A proline sits on a glycine-rich loop of the target, a DUF1579 domain-containing protein from the Terrabacteria group. Nearby, another loop displays valine, isoleucine and phenylalanine. A helical minibinder of 93 residues is modelled against both.

Target sequence: MIGASAGALGIGAAALSPMTALAADSAGVVGTWDVQITDLSTPGGPATFEGVTTFAPGGVVVSMDSNGPSTGIGSWAKKPGHAFVGRFIQFGFDPQGTSKVVVSVSGKMSEEDSIAGTFTYKVYDLKGHVIFGDGNGTFTGKRFSAA

Starting binder: MSKEDLEKVAKFLEAEAERLGVDLEAVLEEEPFDEEQVAFLEEIAELIAEALDAGSAAGLLSAYLSVNRYFGLTNQKDVVKALSRVVVKGYRA

Every structure here is computed, and every binding change reflects a model's assessment of the interface, not a measurement.

At the start, the binder's helix 1 meets the loop carrying the target's P43, while helix 4 stretches from that proline to the target's I131 and F132. Each candidate is compared with the parent sequence, the best design so far, and its swaps are kept only if it comes out ahead.

## A57K+A58L

What happens when two alanines in helix 4 become lysine and leucine?

Prediction: The candidate is a better predicted binder and becomes the parent sequence. Both alanines only graze the target. K57 reaches the target's G45 and A47 and hydrogen-bonds to its P46 backbone, while L58 rests against its N67. Longer side chains probably fill unused space, though neither swap can take sole credit.

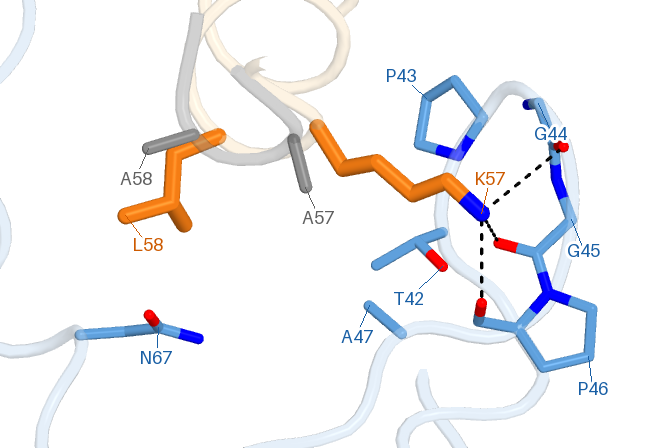
A57K+A58L near the target's G45, P46, A47 and N67, with old side chains gray, new ones orange and target residues blue. Only one of the repeated predictions is pictured each time, with dashes for its possible hydrogen bonds; the text goes by what most predictions agree on, which may be fewer bonds.

## Q76L

Does leucine suit this glutamine's place in helix 5?

Prediction: Q76L is predicted to improve binding and is carried forward. Glutamine hydrogen-bonds to the target's S41 backbone and touches its F132. Leucine gives up the bond but contacts both P43 and F132. A nonpolar side chain between those rings seems worth more than the polar link.

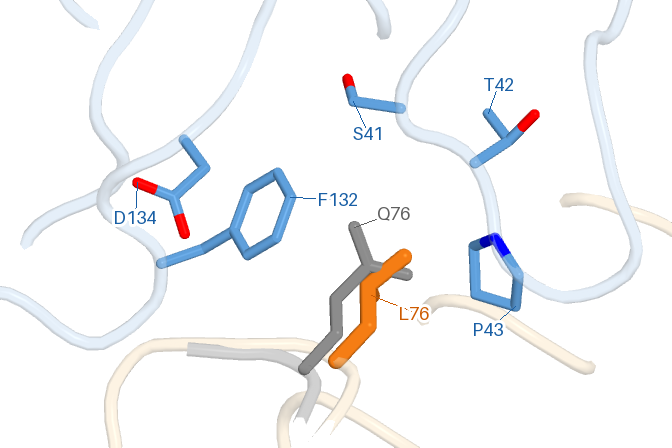
Q76L with the target's S41, P43 and F132.

## R69H+T74V

How does the binder take histidine in helix 4 and valine in the following loop?

Prediction: This is a far poorer predicted binder. R69 hydrogen-bonds to the target's G97 and T98 backbone and lies against Q96 and I131, whereas the shorter histidine only brushes D125 and I131. V74 keeps threonine's contacts with the target's V130 and G133. Suspicion falls on the lost arginine, although both swaps come together.

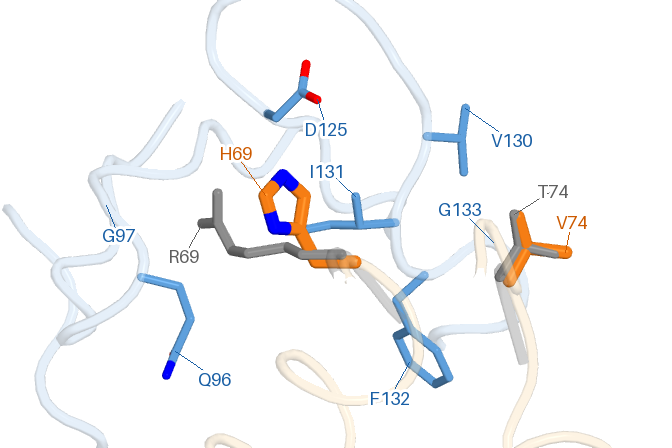
R69H+T74V with the target's Q96, G97, V130, I131 and G133.

## Y64W

What does a larger aromatic ring do in helix 4?

Prediction: Modelled binding is essentially unchanged, so tyrosine stays. Both rings lie against the target's P43, a common pairing for proline, and tryptophan's extra surface finds no new partner.

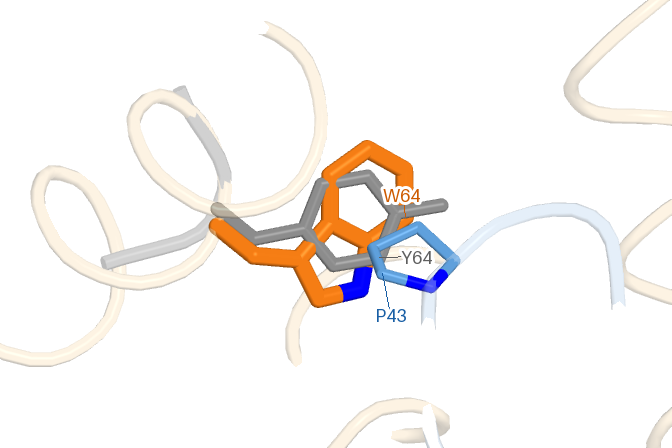
Y64W beside the target's P43.

## K57L+L61Q

What if helix 4 trades a lysine for leucine and a leucine for glutamine?

Prediction: The pair is predicted to improve binding and joins the parent sequence. Position 57 gives up hydrogen bonds to the target's P43 and G45 backbone and settles against T42 and N67. Q61 keeps leucine's contact with the target's P43 and adds a hydrogen bond to N67. Combining packing with an amide partner around that asparagine may explain the gain, but the contributions cannot be separated.

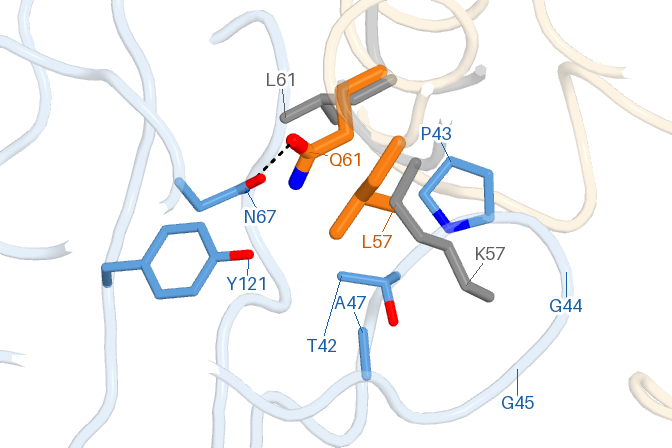
K57L+L61Q with the target's T42, P43, G45 and N67.

## R19N+Y64M

How do asparagine in helix 1 and methionine in helix 4 fare together?

Prediction: The candidate is a poorer predicted binder. R19 hydrogen-bonds to the target's T42 backbone and leans on G45, while the shorter asparagine makes no lasting contact. M64 still touches the target's P43, but without a ring, and the binder's L76 slips off the target's S41 and F132. Either swap could be responsible.

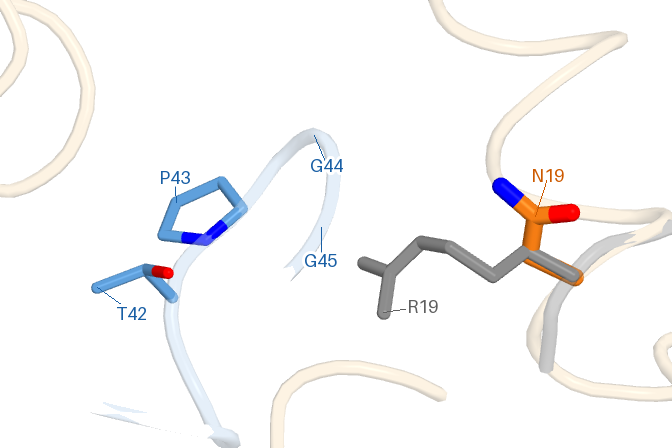
R19N by the target's T42, P43, G44 and G45.

## L65N

What happens when a leucine facing hydrophobic target residues turns polar?

Prediction: Little changes in predicted binding, and leucine is retained. L65, in helix 4, touches the target's V123 and I131, while asparagine keeps only I131. New contacts elsewhere, including a hydrogen bond from the binder's S62 to the target's D94, may offset the loss.

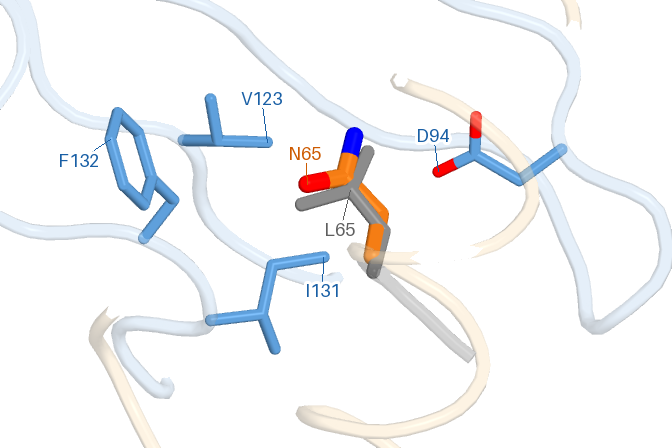
L65N among the target's D94, V123, I131 and F132.

## L58I

Does the branching of this helix 4 side chain matter?

Prediction: The candidate is about level with the parent sequence in predicted binding. Leucine covers the target's N67 and G68, and isoleucine only N67. The contact with glycine appears dispensable.

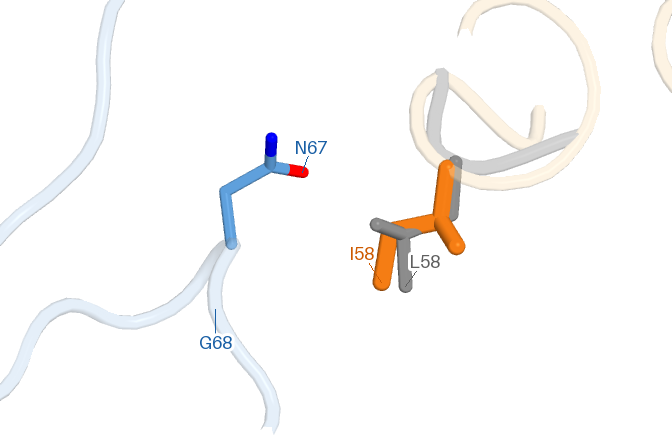
L58I next to the target's N67 and G68.

## N68L

How does leucine compare with asparagine where helix 4 meets the target's I131?

Prediction: N68L is predicted to impair binding. Asparagine both touches the target's I131 and hydrogen-bonds to its backbone. Leucine adds contact with F132 but cannot make that bond, and the binder's L76 loses the target's P43. Even among hydrophobic side chains, an exposed backbone probably needs a polar partner.

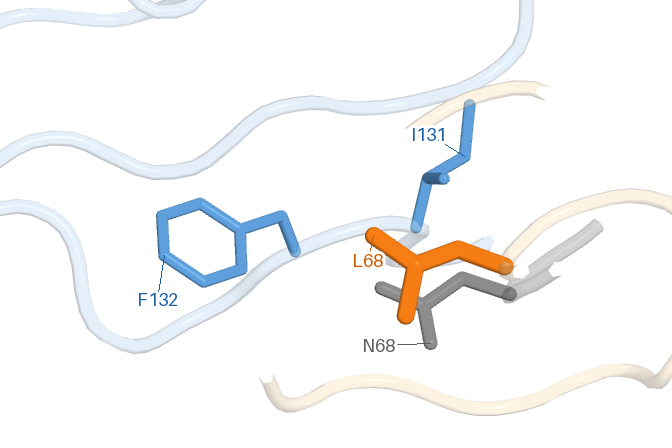
N68L against the target's I131 and F132.

## L57P+L76E

What follows from proline in helix 4 and glutamate in helix 5?

Prediction: A poorer predicted binder results. P57 loses leucine's hold on the target's T42 and N67, and proline can also strain a helix. E76 keeps the target's F132 but not S41 or P43, placing a charge beside a nonpolar ring. Both are plausible costs.

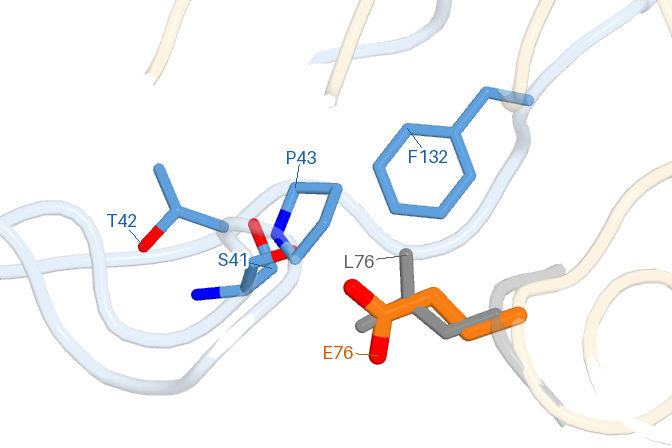
L76E with the target's S41, P43 and F132.

## T74Q

Does a longer polar side chain change the loop after helix 4?

Prediction: Computed binding holds roughly steady, and threonine stays. Both residues touch the target's V130 and hydrogen-bond to its G133. That bond joins backbone to backbone, which likely explains why the side chain can vary.

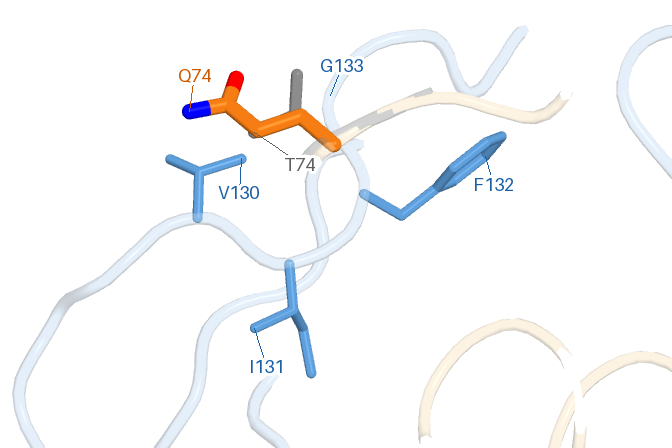
T74Q near the target's V130 and G133.

## Y64F

What does this tyrosine's hydroxyl contribute?

Prediction: Removing it makes no appreciable difference to predicted binding. Phenylalanine rests on the target's P43 just as tyrosine and tryptophan do, suggesting that any of these rings will serve. The parent sequence keeps Y64.

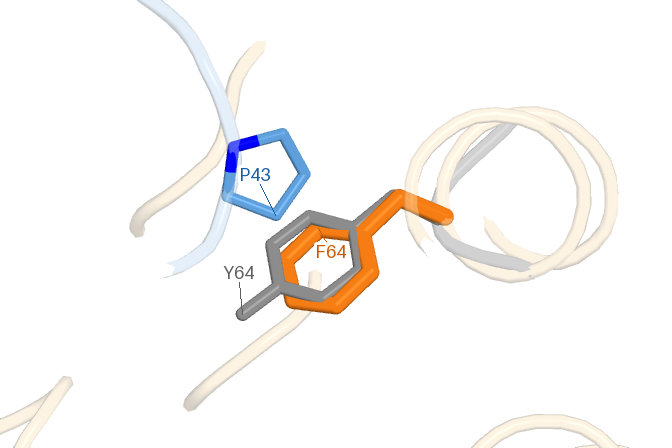
Y64F alongside the target's P43.

## S66V+L76Q

What about valine in helix 4, with glutamine back in helix 5?

Prediction: Together they are predicted to impair binding. V66 touches the target's D94 and Q96 but lacks serine's hydrogen bond to Q96. The binder's Q76 regains its bond to the target's S41 backbone and loses P43. This reverses an earlier favorable swap, so it probably contributes, while valine's share is unknown.

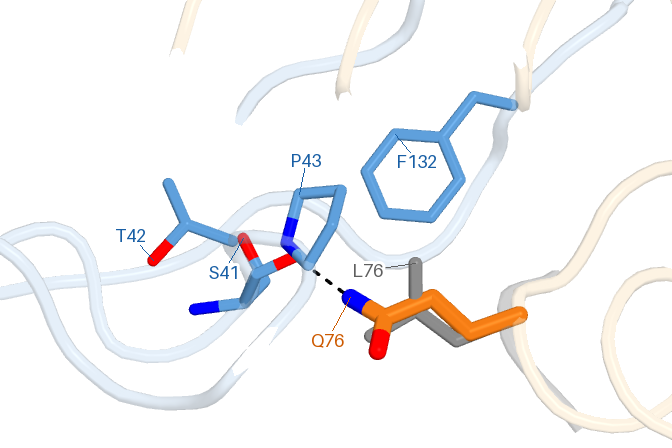
L76Q by the target's S41, P43 and F132.

## N75K

What does a positive charge do in the loop before helix 5?

Prediction: The candidate is neither a better nor a poorer predicted binder, and N75 remains. Asparagine only skims the target's F132 and D134, whereas lysine forms a salt bridge with D134. Water may compete for those charges, leaving little net gain.

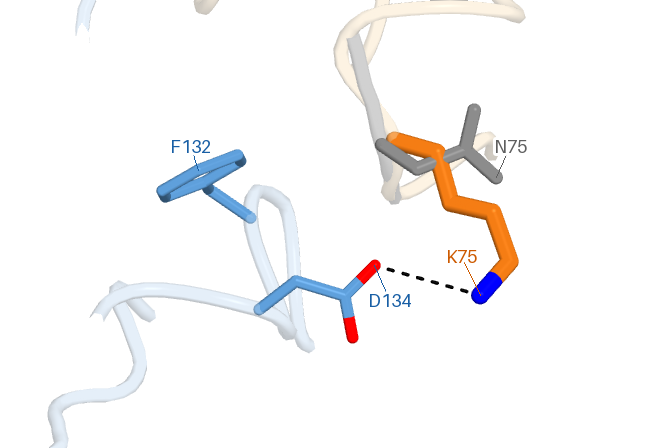
N75K near the target's F132 and D134.

## E16K

How does the interface respond to a charge reversal in helix 1?

Prediction: E16K is predicted to impair binding severely. Glutamate hydrogen-bonds to the target's G44 backbone, presumably accepting from its NH, which lysine's side chain cannot do. The variant cannot be placed reliably on the target, so this explanation rests on the parent structure alone.

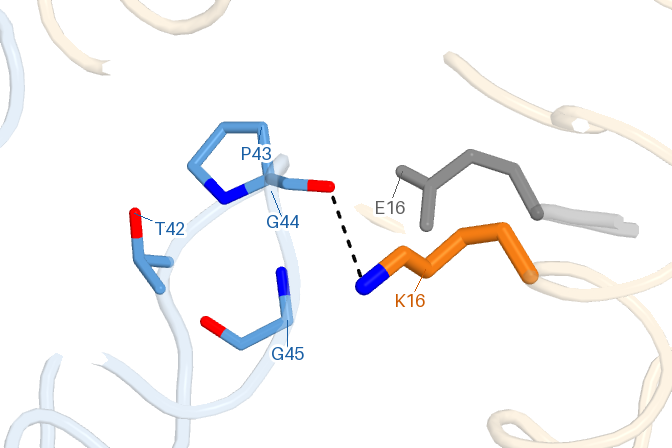
E16K with the target's T42, P43, G44 and G45.

## L47Y

What comes of an aromatic side chain in helix 3?

Prediction: Expected binding stays much the same, and the swap is dropped. Neither leucine nor tyrosine keeps in contact with the target, so the position seems peripheral.

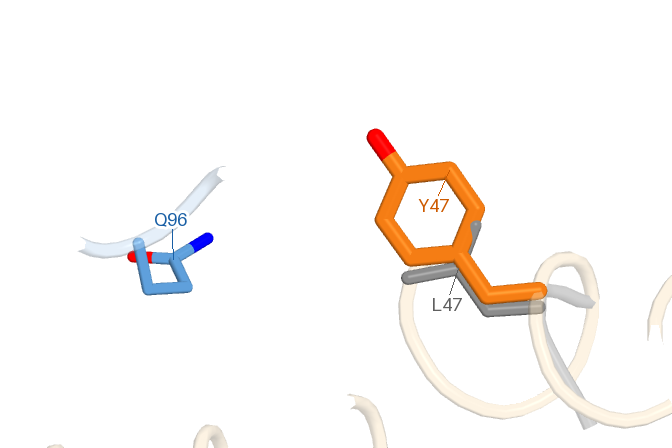
L47Y with the target's Q96.

## T74V

What does this loop swap do on its own?

Prediction: It leaves predicted binding about where it was, so T74 stays. Valine preserves the contact with the target's V130 and the backbone bond to G133. Although the parent sequence has since changed, this points to R69H as the cause of the earlier large drop.

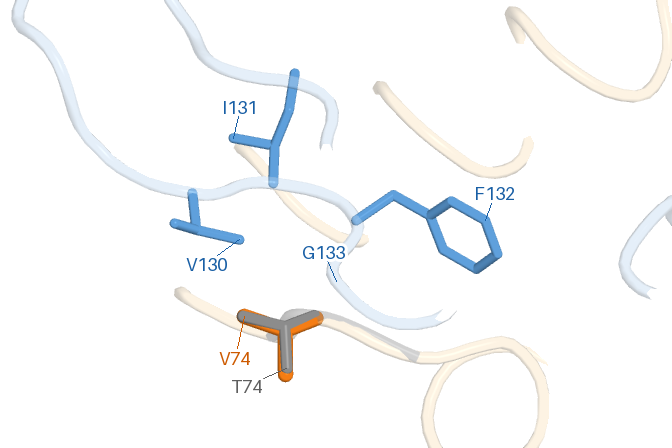
T74V beside the target's V130 and G133.

## The resulting design

The best design comes from the K57L+L61Q candidate and differs from the start by A57L+A58L+L61Q+Q76L. It is a far better predicted binder than the starting sequence, with a confidently modelled interface.

Final binder: MSKEDLEKVAKFLEAEAERLGVDLEAVLEEEPFDEEQVAFLEEIAELIAEALDAGSLLGLQSAYLSVNRYFGLTNLKDVVKALSRVVVKGYRA

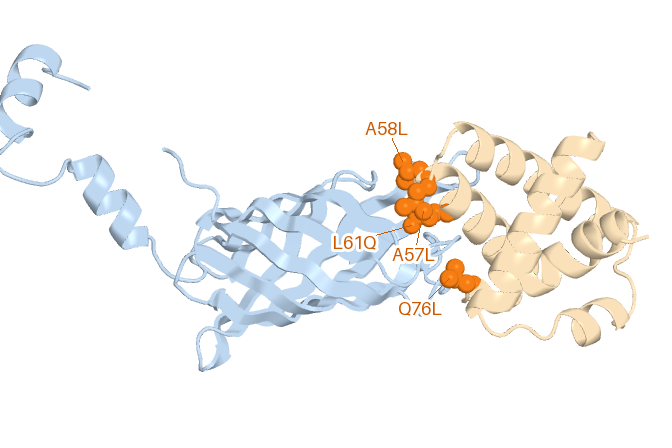
The final complex, with the target pale blue, the binder pale orange and side chains that differ from the start as orange spheres.

## What this target wants

The predictions favor nonpolar cover around the target's P43: binder L76 bridging to the target's F132, and an aromatic ring at binder position 64. Around the target's N67, they favor leucine at 57, leucine or isoleucine at 58 and a hydrogen-bonding glutamine at 61, though these gains come from paired swaps.

They also favor polar partners for the target's exposed backbone: binder E16 for G44, N68 for I131, R69 for G97 and probably R19 for T42. Binder positions 47, 65, 74 and 75 tolerate the alternatives tried.

The changes to avoid, by these predictions, are lysine at 16, leucine at 68 and glutamine at 76. On evidence from paired swaps, the same caution applies to shortening either arginine, proline at 57 and glutamate at 76.